Client: The target is an acyl carrier protein from the Sinorhizobium/Ensifer group. What kind of site does it offer a binder?

Consultant: The site is mostly helical, with exposed hydrophobic side chains bordered by polar and charged ones, some in neighbouring loops. Every effect on binding described here comes from computation on modelled structures, not from measurement.

Client: The target sequence is: MSDHQLYLSQVADVIRELFDEYDGPITLETTARDVPQWDSLSNVRLMVLIEQELAVRFSTAEVQGFKNLGSLIDAVVKRKQN

The starting design, an 83-residue minibinder, is: SFRARLAAALLKLYEFRDDLTDEEVLESIIRDVEELIDEIPGPEKLMRMVEKVRREAKKSSLAALLAFADLFEGIQKAAAANQ

The first trial is Leu10Met, in binder helix 1, where the leucine rests against target Leu41 and Val44. What happens?

Consultant: Predicted binding is essentially unchanged. Methionine keeps the Leu41 contact and trades Val44 for target Ser40, so one hydrophobic side chain seems to stand in for the other. Only improvements are carried into the parent sequence, meaning the best design so far, so Leu10 stays.

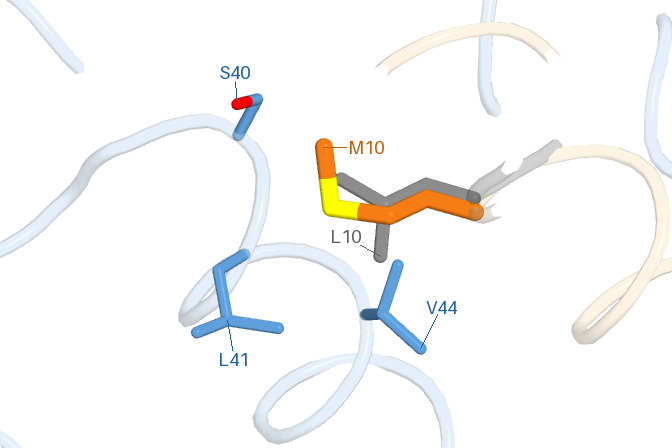
Leu10Met, with the old side chain in gray, the new one in orange, and target Ser40, Leu41 and Val44 in blue. In every panel, a dashed line is a polar contact in that particular model; the description keeps to bonds found in a majority of the models.

Client: In binder helix 4, Asp70 forms a salt bridge with target Arg45. What does Asp70Asn do?

Consultant: It leaves predicted binding about the same. The neutral asparagine has no lasting target contact, which suggests that this salt bridge is dispensable, perhaps because binder Glu73 also pairs with Arg45.

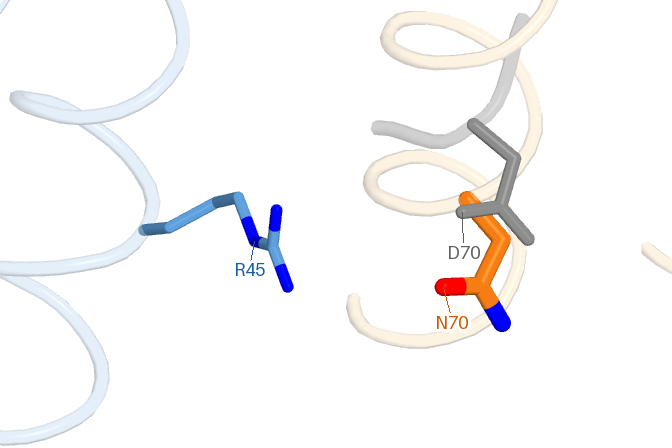
Asp70Asn beside target Arg45.

Client: Next come Arg17Gly and Ala69Met together. Arg17, in a binder loop, forms a salt bridge with target Glu51 and a hydrogen bond to the Phe58 backbone, close to the like-charged Arg57. Ala69, in helix 4, leans on target Arg45.

Consultant: Predicted binding is reduced. The binder cannot be placed reliably, so its new contacts are unknown. Glycine removes the arginine side chain and methionine adds bulk, and either could be responsible.

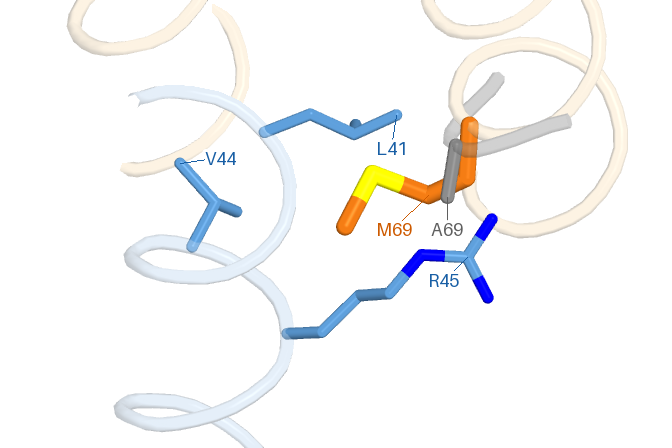
Ala69Met with target Leu41, Val44 and Arg45.

Client: What about Leu11Thr, where the helix 1 leucine lies against target Gln64?

Consultant: There is no real change in predicted binding. The shorter threonine only grazes target Thr60 and Gln64, so close packing here appears optional in this parent sequence.

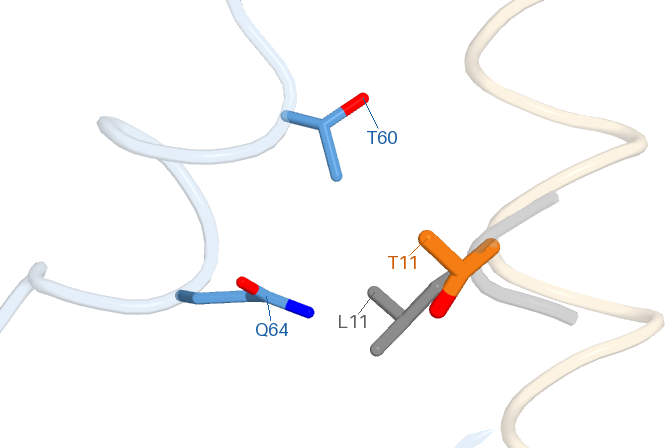
Leu11Thr near target Thr60 and Gln64.

Client: Another trial combines Leu10Pro with Arg17Gln, replacing the leucine on target Leu41 and Val44 and the arginine that holds target Glu51 and Phe58.

Consultant: Predicted binding is greatly reduced, and no dependable model of the complex emerges. Proline may disrupt helix 1, since it lacks the backbone amide hydrogen a helix uses, and glutamine cannot form a salt bridge. The trial does not separate these effects.

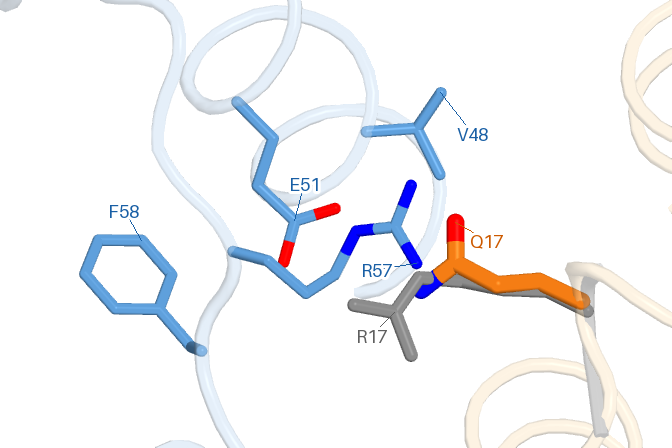
Arg17Gln with target Val48, Glu51, Arg57 and Phe58.

Client: Ala7, in binder helix 1, has no consistent contact with the target. How does Ala7Asp fare?

Consultant: Predicted binding is greatly improved, and this becomes the parent sequence. The aspartate makes a hydrogen bond to target Ser40, while binder Ala69 loses its packing against Arg45. A carboxylate is a good acceptor for a serine, so the gain probably comes from reaching a polar partner that alanine cannot use.

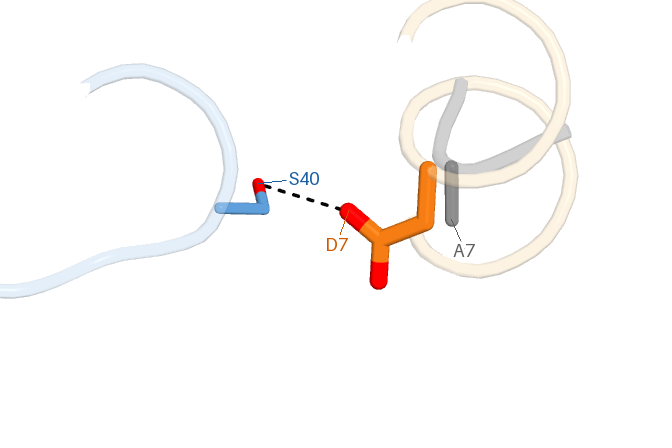
Ala7Asp beside target Ser40.

Client: And Leu46Phe, in binder helix 3, where the leucine does not engage the target?

Consultant: Predicted binding is effectively unchanged, and phenylalanine does not engage it either. Elsewhere, binder Glu73 gains contact with target Leu41, while binder Leu11 and Glu15 lose theirs with Thr60. These shifts may cancel or simply matter little.

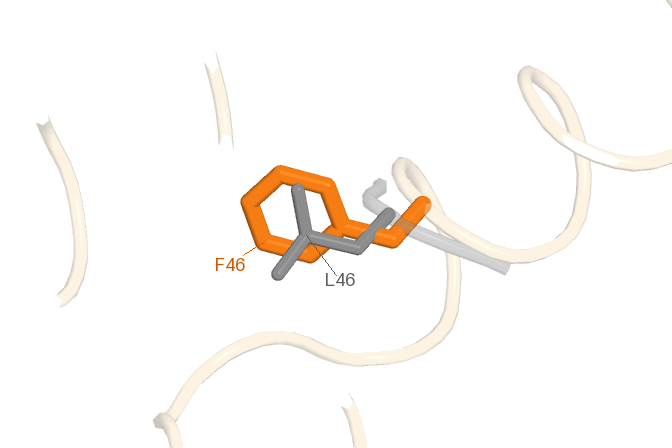
Leu46Phe, with no target residue close enough to be drawn.

Client: The next trial pairs Leu6Tyr in helix 1 with Ile40Val in a binder loop. Neither original residue is in steady contact with the target.

Consultant: Together they improve predicted binding, and both enter the parent sequence. Tyr6 brushes target Ser40 and Leu41, while Val40 makes no lasting contact. Binder Glu73 gains packing against Leu41, and binder Gln76 leaves Leu41 for a hydrogen bond to target Asp39. The tyrosine may help settle this edge of the interface, but neither replacement can take the credit alone.

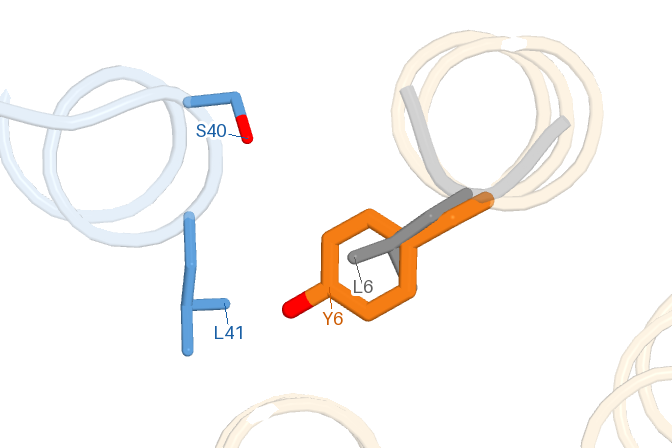
Leu6Tyr with target Ser40 and Leu41.

Client: So Glu73, in helix 4, now touches target Leu41 and forms a salt bridge with Arg45. What comes of Glu73Gln?

Consultant: Predicted binding holds about level. Glutamine still lies against Leu41 and makes a hydrogen bond to Arg45, so a neutral side chain of similar shape apparently suffices.

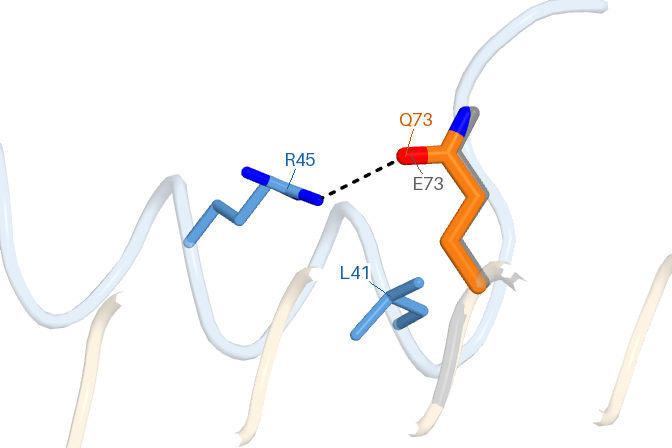
Glu73Gln with target Leu41 and Arg45.

Client: On the same helix, Asp70 pairs with target Arg45, and Gln76 has its hydrogen bond to Asp39. What about Asp70Glu with Gln76Lys?

Consultant: The pair leaves predicted binding largely unchanged. Lys76 forms a salt bridge with Asp39, but Glu70 hardly meets Arg45, and binder Glu73 loses its bridge to that arginine. The new charge pair may offset those losses.

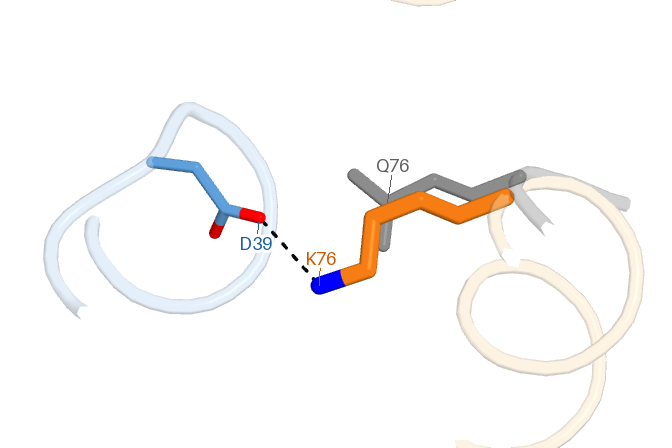
Gln76Lys beside target Asp39.

Client: Leu62, also in helix 4, makes glancing contact with target Gln52. How does Leu62Val compare?

Consultant: Predicted binding is much the same. The smaller valine has no stable target contact, which suggests that the leucine's light touch contributes little.

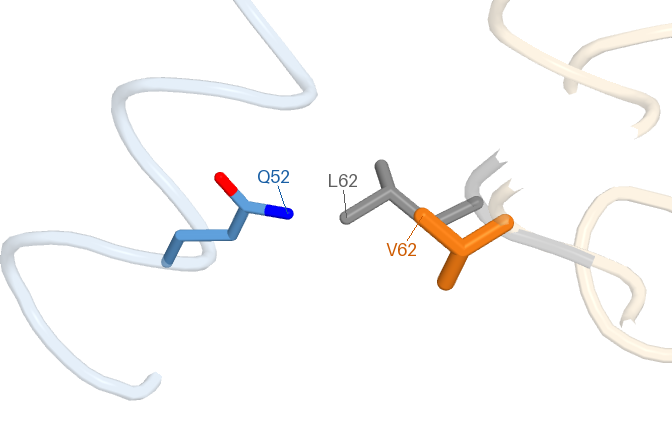
Leu62Val near target Gln52.

Client: In the binder loop, Arg17Ala comes with Asp18Tyr. Arg17 bonds to target Glu51 and the Phe58 backbone, and Asp18 forms a salt bridge with target Arg57.

Consultant: This trial sharply reduces predicted binding. Ala17 has no regular contact with the target, while Tyr18 makes a hydrogen bond to Glu51 and lies against Arg57. Those contacts probably cannot make up for the lost charge pairs and backbone bond, though each replacement's share is unknown.

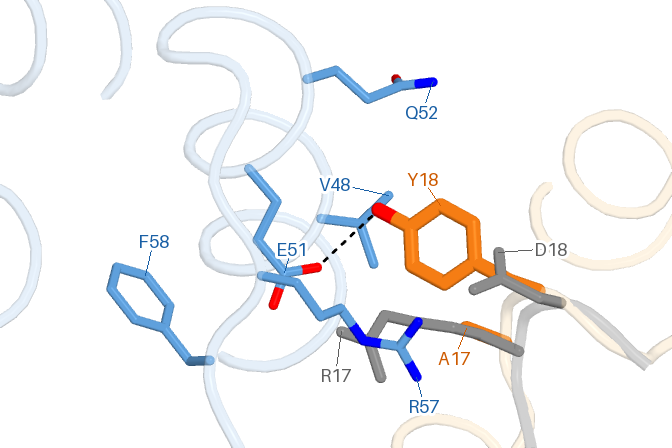
Arg17Ala and Asp18Tyr with target Val48, Glu51, Gln52, Arg57 and Phe58.

Client: What does Leu62Arg do, at the leucine that skims target Gln52?

Consultant: Predicted binding is improved, and Arg62 joins the parent sequence. It makes a hydrogen bond to Gln52. A long side chain with donors at its tip seems to suit this amide, to which neither the leucine nor the valine side chain can bond.

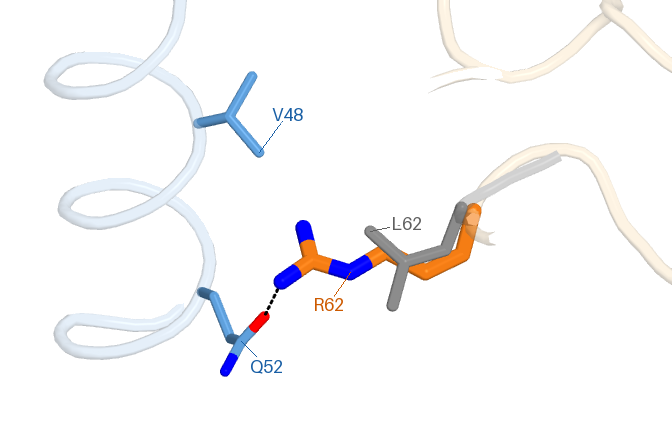
Leu62Arg with target Val48 and Gln52.

Client: Now take Leu11Glu with Ala69Leu. In this parent sequence, Leu11 sits against target Thr60 and Gln64, and Ala69 has a backbone hydrogen bond to target Arg45.

Consultant: Predicted binding shows no clear change. Glu11 keeps the Thr60 contact and makes a hydrogen bond to Gln64. Leu69 retains the backbone bond and adds packing against target Val44 and Arg45, but binder Phe72 loses contact with Leu41. Gains and losses may balance.

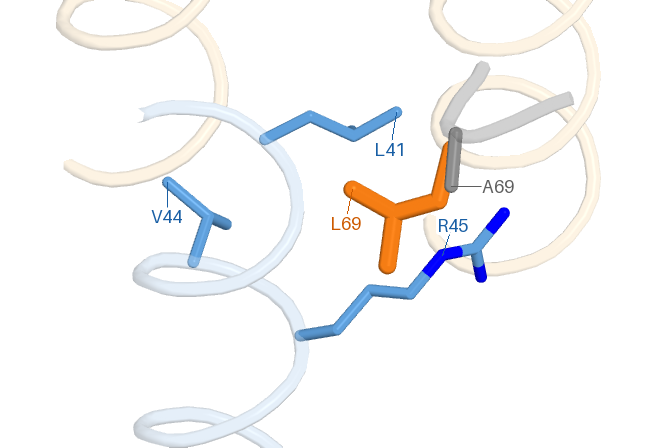
Ala69Leu with target Leu41, Val44 and Arg45.

Client: Binder Tyr6 lightly touches target Ser40 and Leu41. What happens with Tyr6Glu?

Consultant: It reduces predicted binding, so tyrosine stays. Glutamate finds no steady partner on the target. Binder Glu73 loses its Leu41 packing, and Gln76 gives up Asp39 and returns to Leu41. This reverses the shifts that accompany Leu6Tyr with Ile40Val, supporting the idea that tyrosine acts partly through nearby side chains.

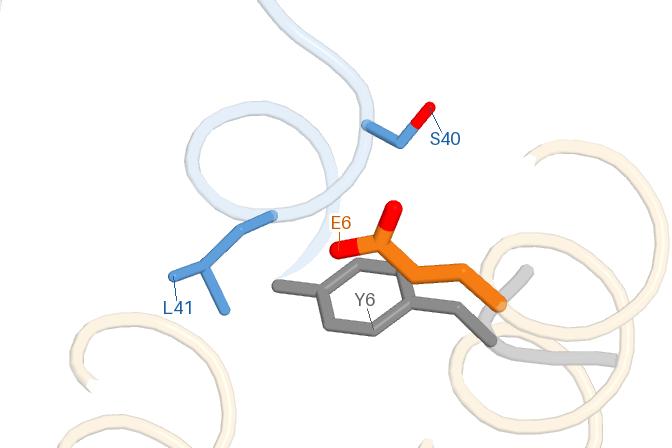
Tyr6Glu near target Ser40 and Leu41.

Client: And Arg17Lys, at the loop arginine that links target Glu51 and the Phe58 backbone?

Consultant: Predicted binding is greatly reduced. Lysine keeps the Glu51 salt bridge, remains near target Arg57 and adds contact with Val48, but the bond to Phe58 is gone. Positive charge alone thus seems insufficient. Arginine's broad guanidinium group can probably serve both partners in a way that lysine's amino group does not.

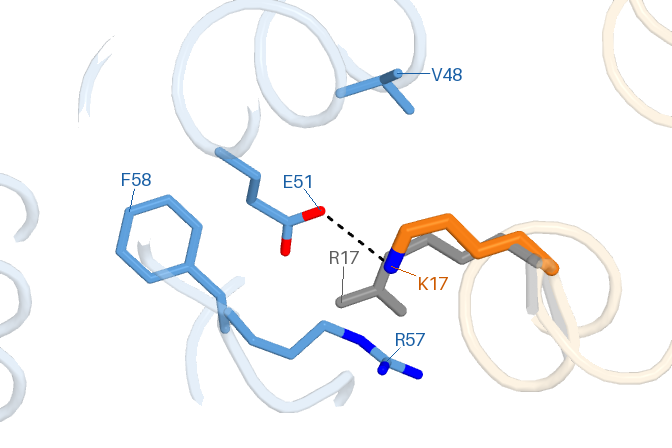
Arg17Lys with target Val48, Glu51, Arg57 and Phe58.

Client: How about Leu11Gln, where the leucine meets target Thr60 and Gln64?

Consultant: Here predicted binding is reduced. Glutamine only skims those residues, although binder Arg3 gains a hydrogen bond to target Ser40. Looser packing might contribute, but threonine is similarly loose without penalty in an earlier parent sequence, so the contacts do not fully explain the result.

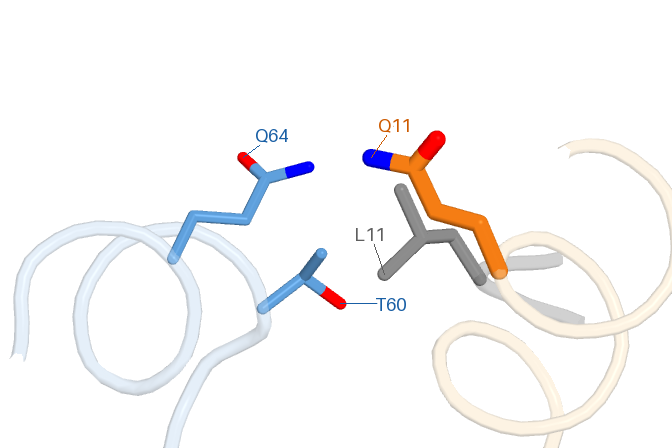
Leu11Gln near target Thr60 and Gln64.

Client: Another trial combines Leu11Met with Ala69Asp, replacing that same leucine and the alanine with the backbone bond to target Arg45.

Consultant: Predicted binding is practically unchanged. Methionine preserves the packing against Thr60 and Gln64. Asp69 lies against Arg45 and forms a salt bridge with it, while binder Asp70 loses its own, so the arginine appears simply to swap partners.

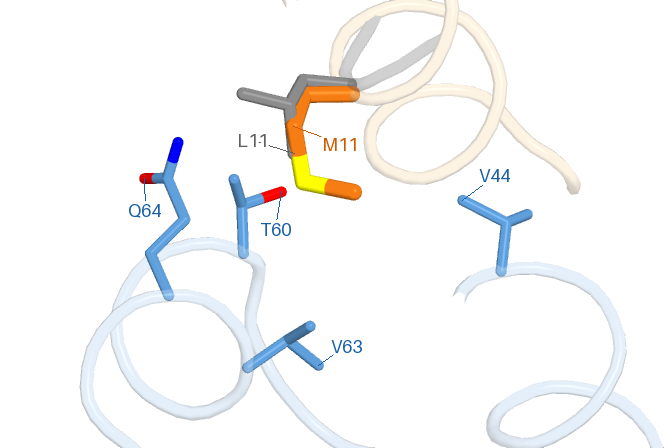
Leu11Met with target Val44, Thr60, Val63 and Gln64.

Client: Which design ranks highest overall?

Consultant: The one carrying Leu6Tyr, Ala7Asp, Ile40Val and Leu62Arg. Its predicted binding is greatly improved over the start, and its interface is modelled with confidence.

Its sequence is: SFRARYDAALLKLYEFRDDLTDEEVLESIIRDVEELIDEVPGPEKLMRMVEKVRREAKKSSRAALLAFADLFEGIQKAAAANQ

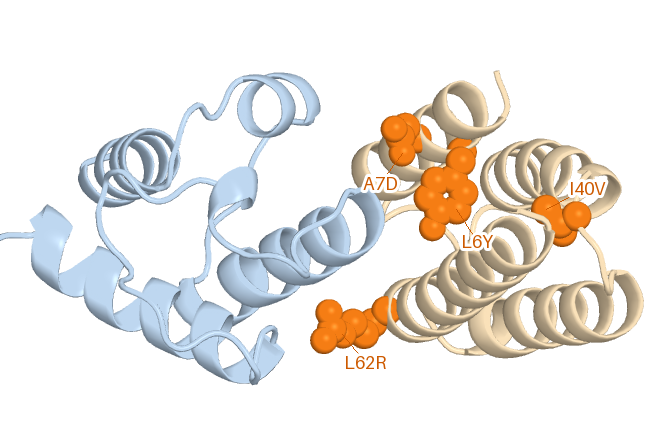
The whole final complex, with the target in pale blue, the binder in pale orange, and side chains that differ from the start as orange spheres.

Client: So what does this target want from a binder?

Consultant: The predictions favor a hydrophobic centre ringed by well-placed polar bonds. In the centre, binder Leu10, Leu65 and Phe72 together cover target Leu41, Val44 and Val48. Binder Tyr14 lies among target Val44, Met47, Val48, Thr60 and Val63 and bonds to Glu51. Of these binder residues only Leu10 is varied, so the case for the others rests on modelled contacts.

Around that centre, the predictions favor arginine at binder position 17 for target Glu51 and the Phe58 backbone, aspartate at 7 for Ser40, arginine at 62 for Gln52, and tyrosine at 6 beside Ser40 and Leu41. Binder Asp18 pairs with target Arg57, though no trial isolates its value. Leucine suits position 11, with methionine or glutamate tolerated alongside replacements at 69. Binder positions 69, 70, 73 and 76, facing target Arg45 and Asp39, accept alternatives without clear gain.

The predictions argue against replacing Arg17, even with lysine, and against glutamate at 6 or glutamine at 11. Proline at 10 is also best avoided, though that rests on helix chemistry and a paired trial.